Scientist: The target is eS24, a protein of the small ribosomal subunit, from a Thermoprotei archaeon. The binder is a nanobody of 112 residues.

Target sequence: MSSPKWTFEITKERENKLIGRKELLVLIKHVGMGTPARYEVRERIAKAFNIPIDLVYVRSLRTEYGKGESIAEVHIYNDPKRALAFEPEHIRIRNLPPEERKKVLEAKRRG

Starting nanobody: EVQLVESGGGLVQAGGSLRLSCVASGITIDRYILAWYRQPPGNERDWVATIYRSLTFYADSVKGRFTVSRDNAKNTLYLQMNSLEPEDTATYYCWDNKNEIWGQGTLVTVSS

The two are predicted to dock like this:
């Protein structure tokens, strides 16, 4: 019925069998709106592949100003233990929903 | 017009195997995220497997028993189902994520 606010296309994909993850380049088209948040991209990718969100991480998200397009590097792990072992903590925190990210960052500052 | 047509369902004994097909028209299956779902009698549709190019993903309940694949020359998606159990009884549907199109479904009945 309704179209998403922004669309994406996977432009490159490969499997890193040594680490146990899939590595994607994703072109995001968001003409007339701001760049989607990393968490929003994470959710859309997880839903598109029907996989648990804790397997999916947006490693980088770079905007092509003037075009309404962004390029995301996305990692999809075979299981959550591999994600914890190989995805840096700061990337994992950046991929959290805004409220959860705030809580984690506050906890880190105190302790 | 995008169309997905499932076939290959039928009656099979527990422990048996069956291969389902989903013939696509109006899309090139290699360029789309495609999935199999199943709807057991009296229940909601459950996700089974997803394929995009070399990427495949499976629900925990079917891992190691089911294999999704494709034949680009025939524009056909397959679901190879091995070690079938009565709990696998369902109508199986293929799904095109981008166009949000379902096929008509094909019934699989697994007898004990």
């Amino acid at each position: 019925m309704s179209s998403p606010k922004w669309t994406f296309e996977i432009t490159k994909e490969r499997e890193n069998k040594l680490i146990g993850r899939k590595e994607l380049l994703v072109l995001i088209k968001h003409v007339g709106m701001g760049t989607p948040a990393r968490y929003e991209v994470r959710e859309r990718i997880a839903k598109a592949f029907n996989i648990p969100i804790d397997l999916v991480y947006v490693r980088s998200l770079r905007t092509e100003y003037g075009k309404g397009e962004s390029i995301a590097e996305v990692h999809i792990y075979n299981d959550p233990k591999r994600a914890l072992a190989f995805e840096p903590e700061h990337i994992r925190i950046r991929n959290l929903p805004p409220e959860e990210r705030k809580k984690v960052l506050e906890a880190k500052r105190r302790g | 017009e995008v169309q997905l047509v499932e076939s290959g369902g039928g009656l099979v004994q527990a422990g048996g195997s069956l291969r389902l097909s989903c013939v696509a028209s109006g899309i090139t299956i290699d360029r789309y995220i495609l999935a199999w779902y199943r709807q057991p009698p009296g229940n909601e549709r459950d996700w089974v497997a997803t394929i995009y190019r070399s990427l495949t993903f499976y629900a925990d309940s079917v891992k190691g028993r089911f294999t999704v694949s494709r034949d680009n020359a025939k524009n056909t998606l397959y679901l190879q189902m091995n070690s079938l159990e009565p709990e696998d009884t369902a109508t199986y549907y293929c799904w095109d994520n981008k166009n949000e199109i379902w096929g008509q479904g094909t019934l699989v009945t697994v007898s004990s």

Where is the site?

Colleague: It spans target strands bearing F8, I10 to E15, K22, L24 and I76, a helix ending in K47, A48 and F49, and the loop residues N50 and I51. Numbering is sequential along each chain, with no antibody scheme. All structures and binding effects here are computational judgments from a model of the interface, not measurements.

Scientist: Each design is built on the best so far, the incumbent, and compared with it. What do I33K in CDR1 and S54L in CDR2 do?

Colleague: Predicted binding is greatly reduced. Binder I33 rests against target A48 and F49, and binder S54 hydrogen-bonds to target E13; the mutant has no reliable pose. A charge on a nonpolar patch or the loss of a hydroxyl could each be responsible.

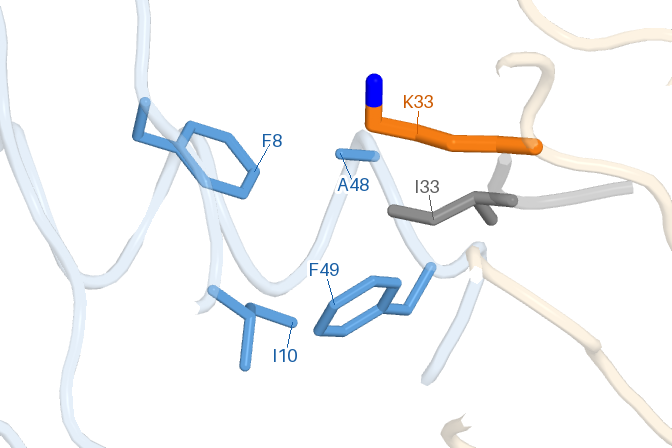
I33K beside target F8, I10, A48 and F49, with the old side chain gray, the new one orange and the target's residues blue. Dashes in these pictures mark polar contacts in a single prediction; a bond that most other predictions lack is treated as absent in the text.

Scientist: What about R31K and Y32R in CDR1, with Y52F in CDR2?

Colleague: The modelled interaction gets stronger, making this the incumbent. Binder position 52 loses its hydrogen bond to the target's I10 backbone but keeps its ring against I10 and F49, so the hydroxyl seems dispensable. Binder L55 leaves F49, and positions 31 and 32 make no lasting contact before or after. These contacts don't explain the gain.

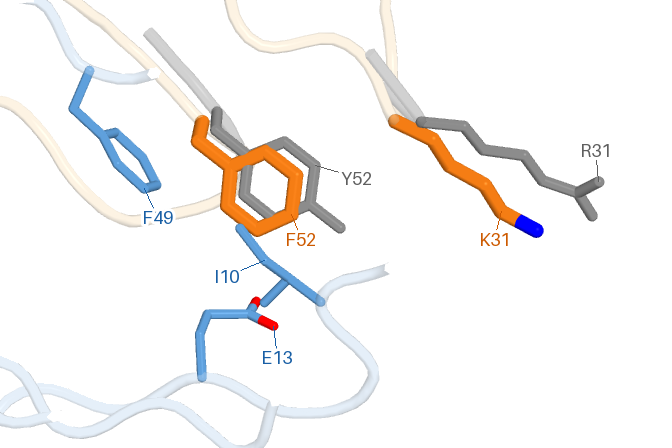
Y52F and R31K near target I10, E13 and F49.

Scientist: And F52Q alone?

Colleague: Predicted binding falls sharply. Glutamine still touches target I10 but loses F49. Binder S54 gains a hydrogen bond to target E13 and L55 reaches target L24, without making up the loss. A polar amide is probably a poor substitute for a ring between hydrophobic side chains.

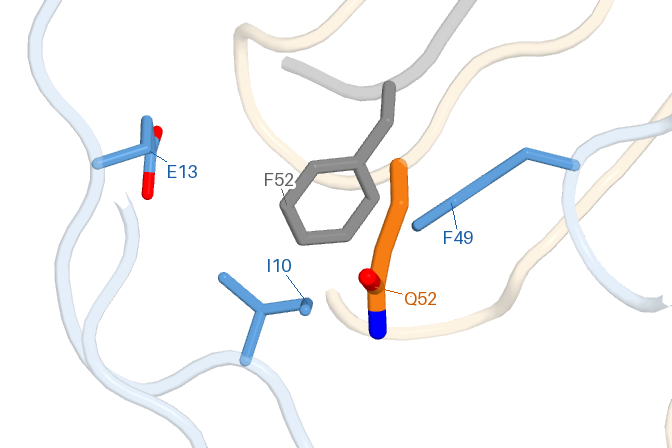
F52Q with target I10, E13 and F49.

Scientist: Suppose I33K is paired with N97D in CDR3.

Colleague: The modelled interaction is much weaker, and its geometry is uncertain. Both original residues lie against target A48, whose methyl group offers a charge no partner. I33K has now appeared in two large losses, though never alone.

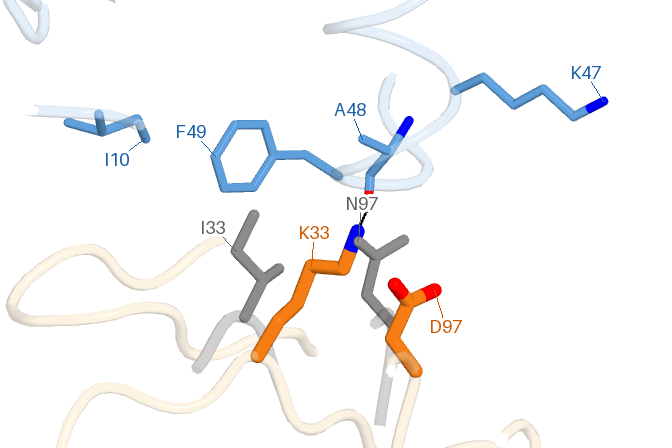
I33K and N97D near target I10, K47, A48 and F49.

Scientist: How does L55F in CDR2 fare with N97K?

Colleague: Predicted binding is far lower. In the incumbent, L55 lies along target E13 and K22, and N97 meets target A48. With no dependable pose for the mutant, the larger ring and the added charge can't be told apart as causes.

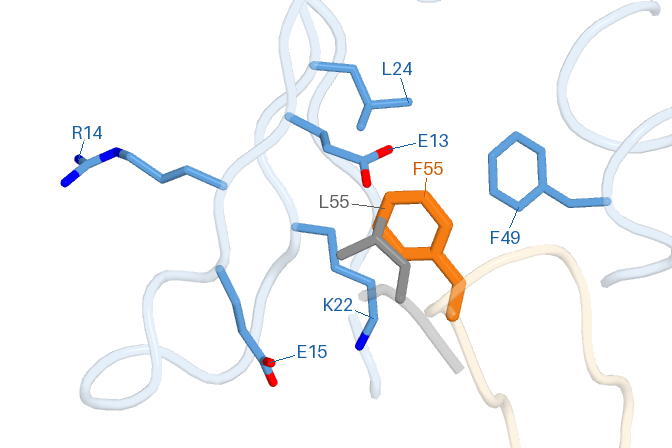
L55F beside target E13, R14, E15, K22, L24 and F49.

Scientist: What happens with F52Y and S54Y?

Colleague: Predicted binding is reduced. Y52 keeps the contacts with target I10 and F49, while Y54 presses against target E13, which serine only grazes. The extra contact brings no net benefit, and the contacts don't show why.

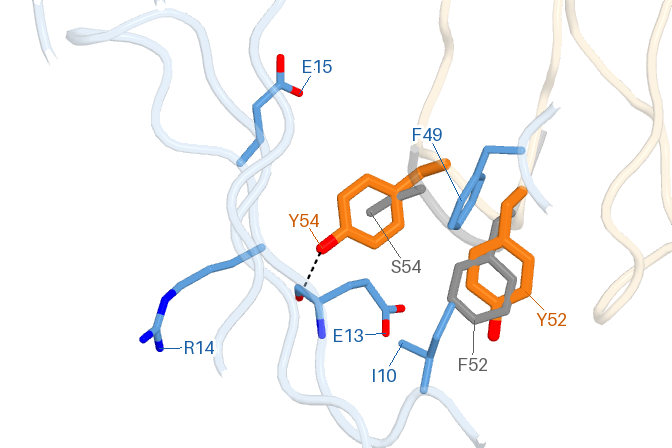
F52Y and S54Y near target I10, E13, R14, E15 and F49.

Scientist: And F52Y with L55F?

Colleague: Predicted binding is essentially unchanged, so the incumbent stays. Y52 adds contact and a hydrogen bond with target E13, F55 extends to target L24, and binder I33 reaches target F8, but binder F57 loses target I76. Since this pair is tolerated, S54Y and N97K become the likelier culprits in the previous two designs.

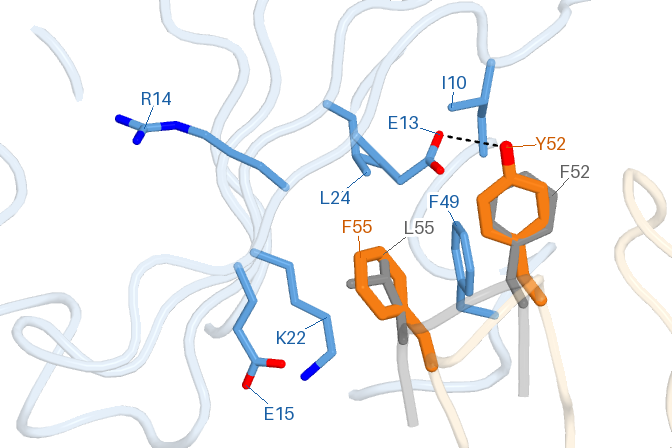
L55F and F52Y among target I10, E13, R14, K22, L24 and F49.

Scientist: What comes of F57W in CDR2 with N97L?

Colleague: A much weaker modelled interaction. Binder F57 nestles among target K22, F49, I51 and I76, where tryptophan may be too bulky, and leucine removes the amide next to target A48. The model can't place this mutant reliably, so neither explanation is established.

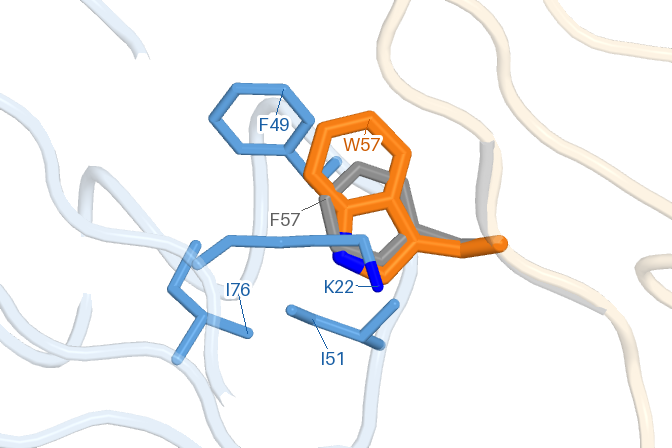
F57W, laid onto the earlier design's pose, with target K22, F49, I51 and I76.

Scientist: What about L55Q by itself?

Colleague: That one mutation greatly reduces predicted binding and leaves no trustworthy pose. Target E13 and K22 have charged tips, but their stems are hydrocarbon. Leucine plausibly covers those stems in a way that polar glutamine cannot.

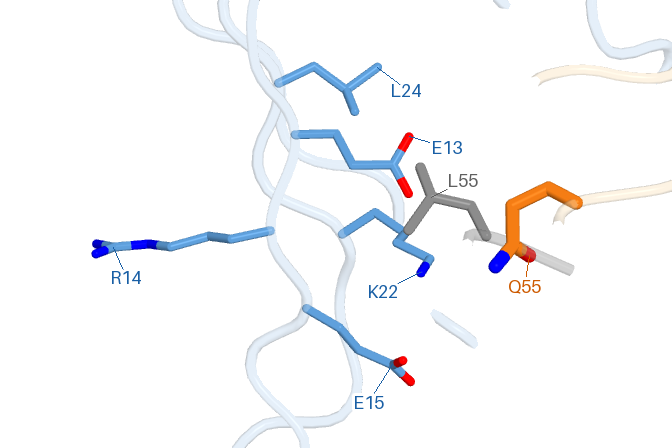
L55Q near target E13, R14, E15, K22 and L24.

Scientist: Take F52L, S54N and F57P together.

Colleague: The modelled interaction weakens drastically, with no clear docking arrangement. Both binder rings that meet target F49 are removed, and proline also constrains the backbone. Those seem likelier causes than replacing a serine that hardly reaches target E13, but none is isolated.

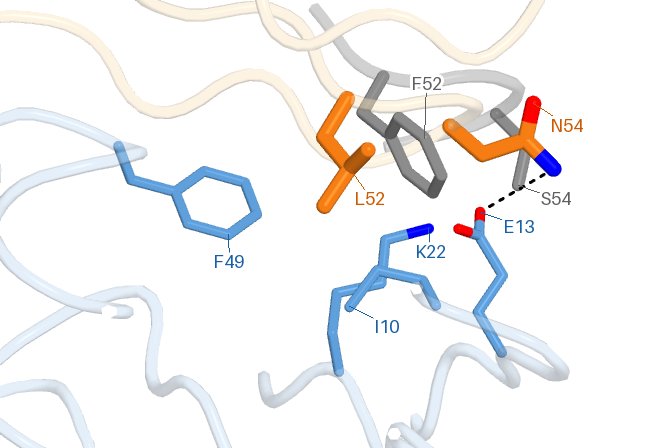
F52L and S54N beside target I10, E13, K22 and F49.

Scientist: And T50Y with F52T, both in CDR2?

Colleague: Predicted binding drops steeply, and the pose is unresolved. Binder T50 sits against target F49 and hydrogen-bonds to its backbone, a close fit that tyrosine could crowd. Threonine at 52, meanwhile, offers much less surface to target I10 and F49.

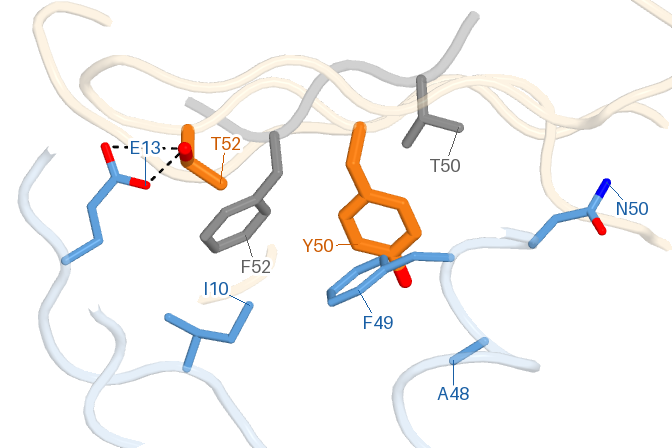
F52T and T50Y near target I10, E13, A48, F49 and N50.

Scientist: How about L55V and F57K?

Colleague: They make the modelled interaction far weaker, without a credible pose. Valine has less reach toward target E13 and K22. Lysine replaces a ring with a positive charge beside target K22 and the hydrophobic F49, I51 and I76. Either could be costly.

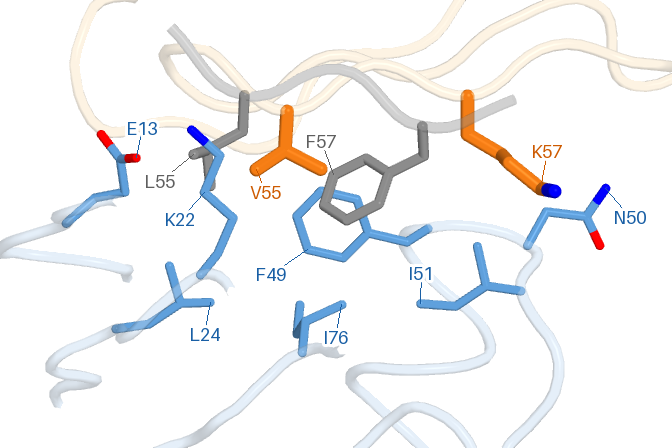
F57K and L55V among target E13, K22, L24, F49, I51 and I76.

Scientist: What does K31R do, restoring the starting residue?

Colleague: Predicted binding is improved, and this becomes the incumbent. Lysine has no persistent contact, whereas arginine hydrogen-bonds to the backbone of target I10 and T11 and forms a salt bridge with E13. Its broad guanidinium group can engage several acceptors at once, which probably explains the gain. The earlier improvement therefore likely came from Y32R, Y52F or both. They may also help position R31, which lacks these bonds in the starting design.

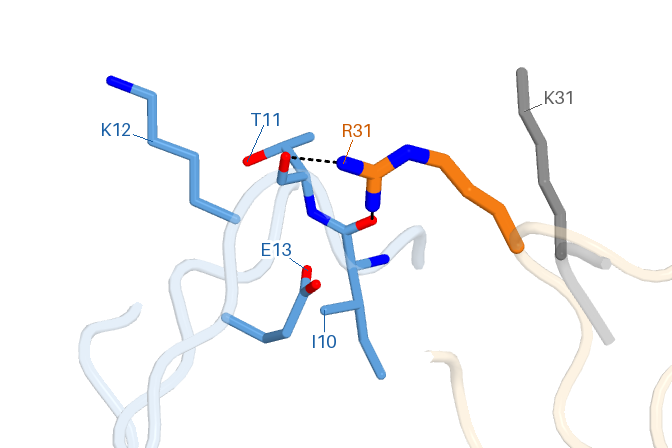
K31R with target I10, T11, K12 and E13.

Scientist: What about I33P with F52L?

Colleague: Predicted binding suffers heavily, and no pose is convincing. I33 covers target A48 and F49, while F52 now spans target I10, E13 and F49. Proline could distort the binder's backbone, and leucine lacks the ring's flat face.

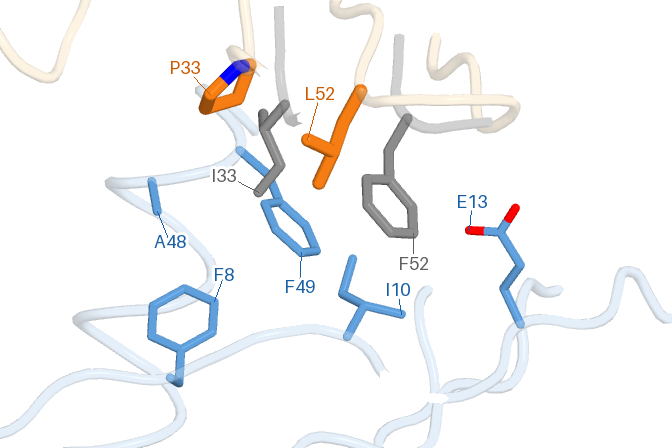
I33P and F52L near target F8, I10, E13, A48 and F49.

Scientist: And L55F with E100Q in CDR3?

Colleague: The modelled interaction strengthens, and both mutations are carried forward. F55 keeps target E13 and K22 and adds R14 and L24, though binder F57 lets go of target I76. Position 100 makes no stable contact in either form. Broader coverage by the ring is a plausible reason, but removing the charge may contribute, especially as L55F gave no net gain alongside F52Y.

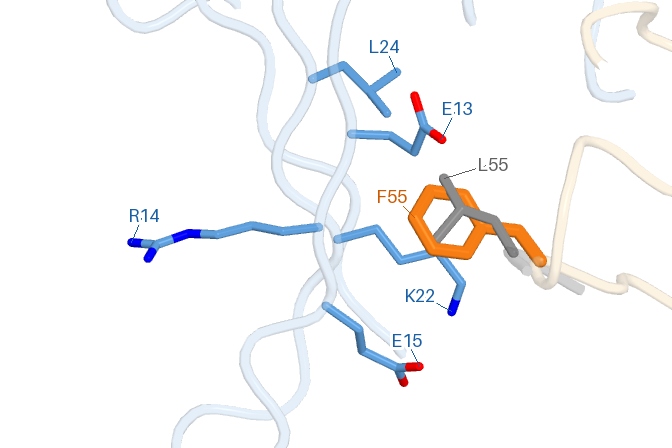
L55F beside target E13, R14, E15, K22 and L24.

Scientist: What follows from F52Y, F55E and N97L?

Colleague: A large reduction in predicted binding, with the placement uncertain. Glutamate trades the ring covering target E13, R14, K22 and L24 for a charge that E13 may repel. That echoes L55Q, but N97L, beside target A48, is also suspect. Tyrosine at 52, against target I10 and F49, has been tolerated before.

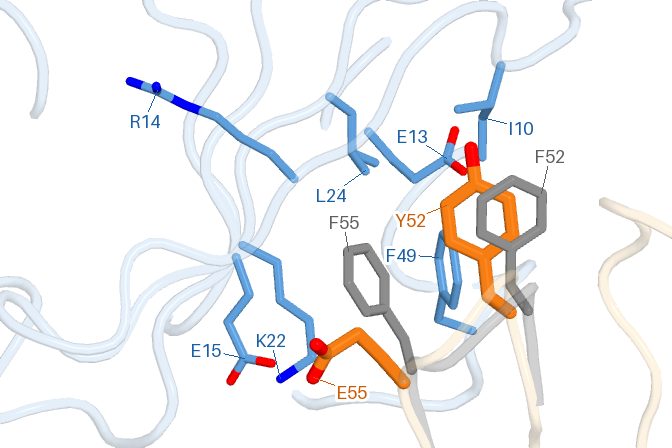
F55E and F52Y, laid onto the earlier design's pose, near target I10, E13, R14, K22, L24 and F49.

Scientist: How do A35G in CDR1 and N97Q fare?

Colleague: Predicted binding improves, giving a new incumbent. Q97 touches target A48 just as asparagine does, and neither residue at 35 has a consistent target contact. A longer neutral amide or extra room within the binder might help, but the contacts leave the reason open.

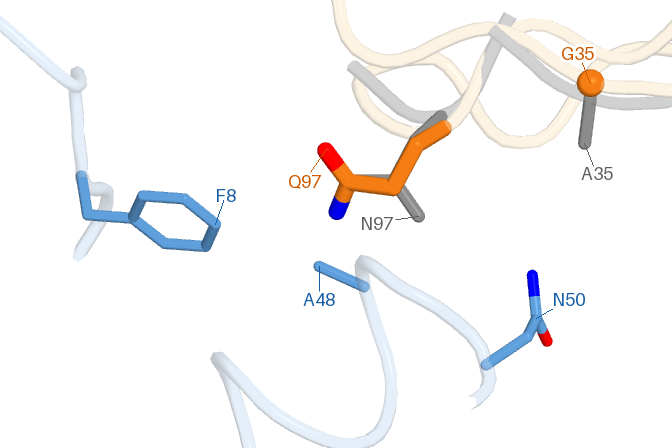
N97Q and A35G with target F8, A48 and N50.

Scientist: And F52A alone?

Colleague: The modelled interaction gets much weaker. Alanine keeps target F49 but loses I10 and E13. Binder R31 loses its bonds to those same residues, and binder T50 its hydrogen bond to F49. Binder R53 takes up bonds to the target's I10 and T11 backbone without rescuing the design. The ring seems to support its neighbours' polar contacts as well as its own packing.

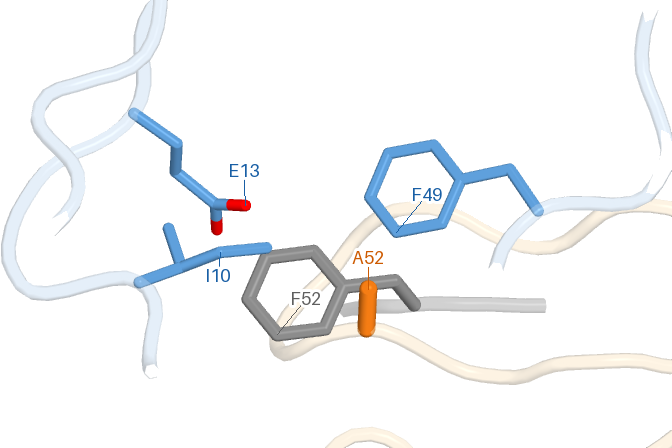
F52A beside target I10, E13 and F49.

Scientist: What about F52L, F55L and F57G?

Colleague: Predicted binding is severely reduced, and no pose holds up. CDR2 loses the rings covering the surface from target I10 across F49 to L24 and I51. Leucine at 55 served in earlier incumbents, so suspicion falls mainly on F52L and on glycine leaving a gap at 57.

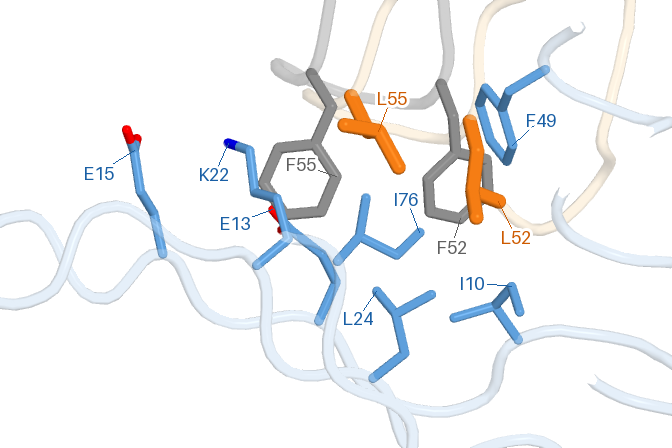
F55L and F52L among target I10, E13, K22, L24, F49 and I76.

Scientist: Which design is best overall?

Colleague: The incumbent that gained A35G and N97Q. It also carries Y32R, Y52F, L55F and E100Q. Its predicted binding is far stronger than the starting nanobody's, and the model is confident in its interface.

Final nanobody: EVQLVESGGGLVQAGGSLRLSCVASGITIDRRILGWYRQPPGNERDWVATIFRSFTFYADSVKGRFTVSRDNAKNTLYLQMNSLEPEDTATYYCWDQKNQIWGQGTLVTVSS

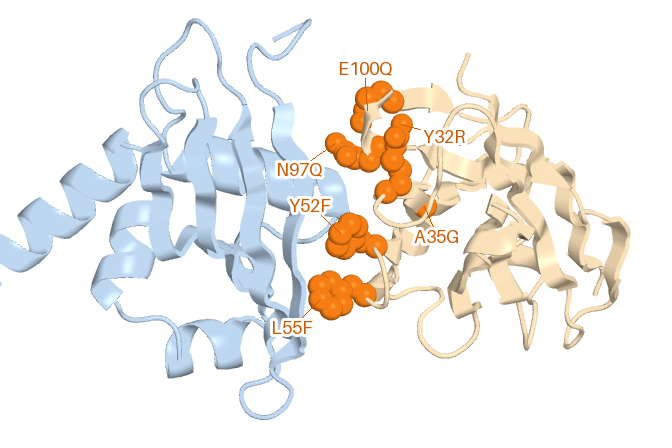
The whole final complex, with the target pale blue, the binder pale orange and side chains that differ from the start as orange spheres.

Scientist: So what does this target want from a binder?

Colleague: The predictions favor hydrophobic cover around target F49, supplied by binder I33, F52 and F57. Position 52 does best with an aromatic ring against target I10 and F49. Position 55 suits leucine or phenylalanine along the stems of target E13 and K22, with the ring also reaching R14 and L24.

Around that core, they favor arginine over lysine at binder 31, bonding to the target's strand backbone and E13, which binder R53 also pairs with. Binder T50 and framework Y37 hydrogen-bond to target N50, with binder W47 and W95 against it, although Y37 and these tryptophans were never varied. A neutral amide suits binder 97, beside target A48.

The clearest things to avoid are glutamine or alanine at 52 and glutamine at 55, each a large predicted loss on its own. Lysine or proline at 33, tyrosine at 50, replacements for S54 or F57, and charged residues or leucine at 97 also look unfavorable, but that evidence comes only from combined mutations.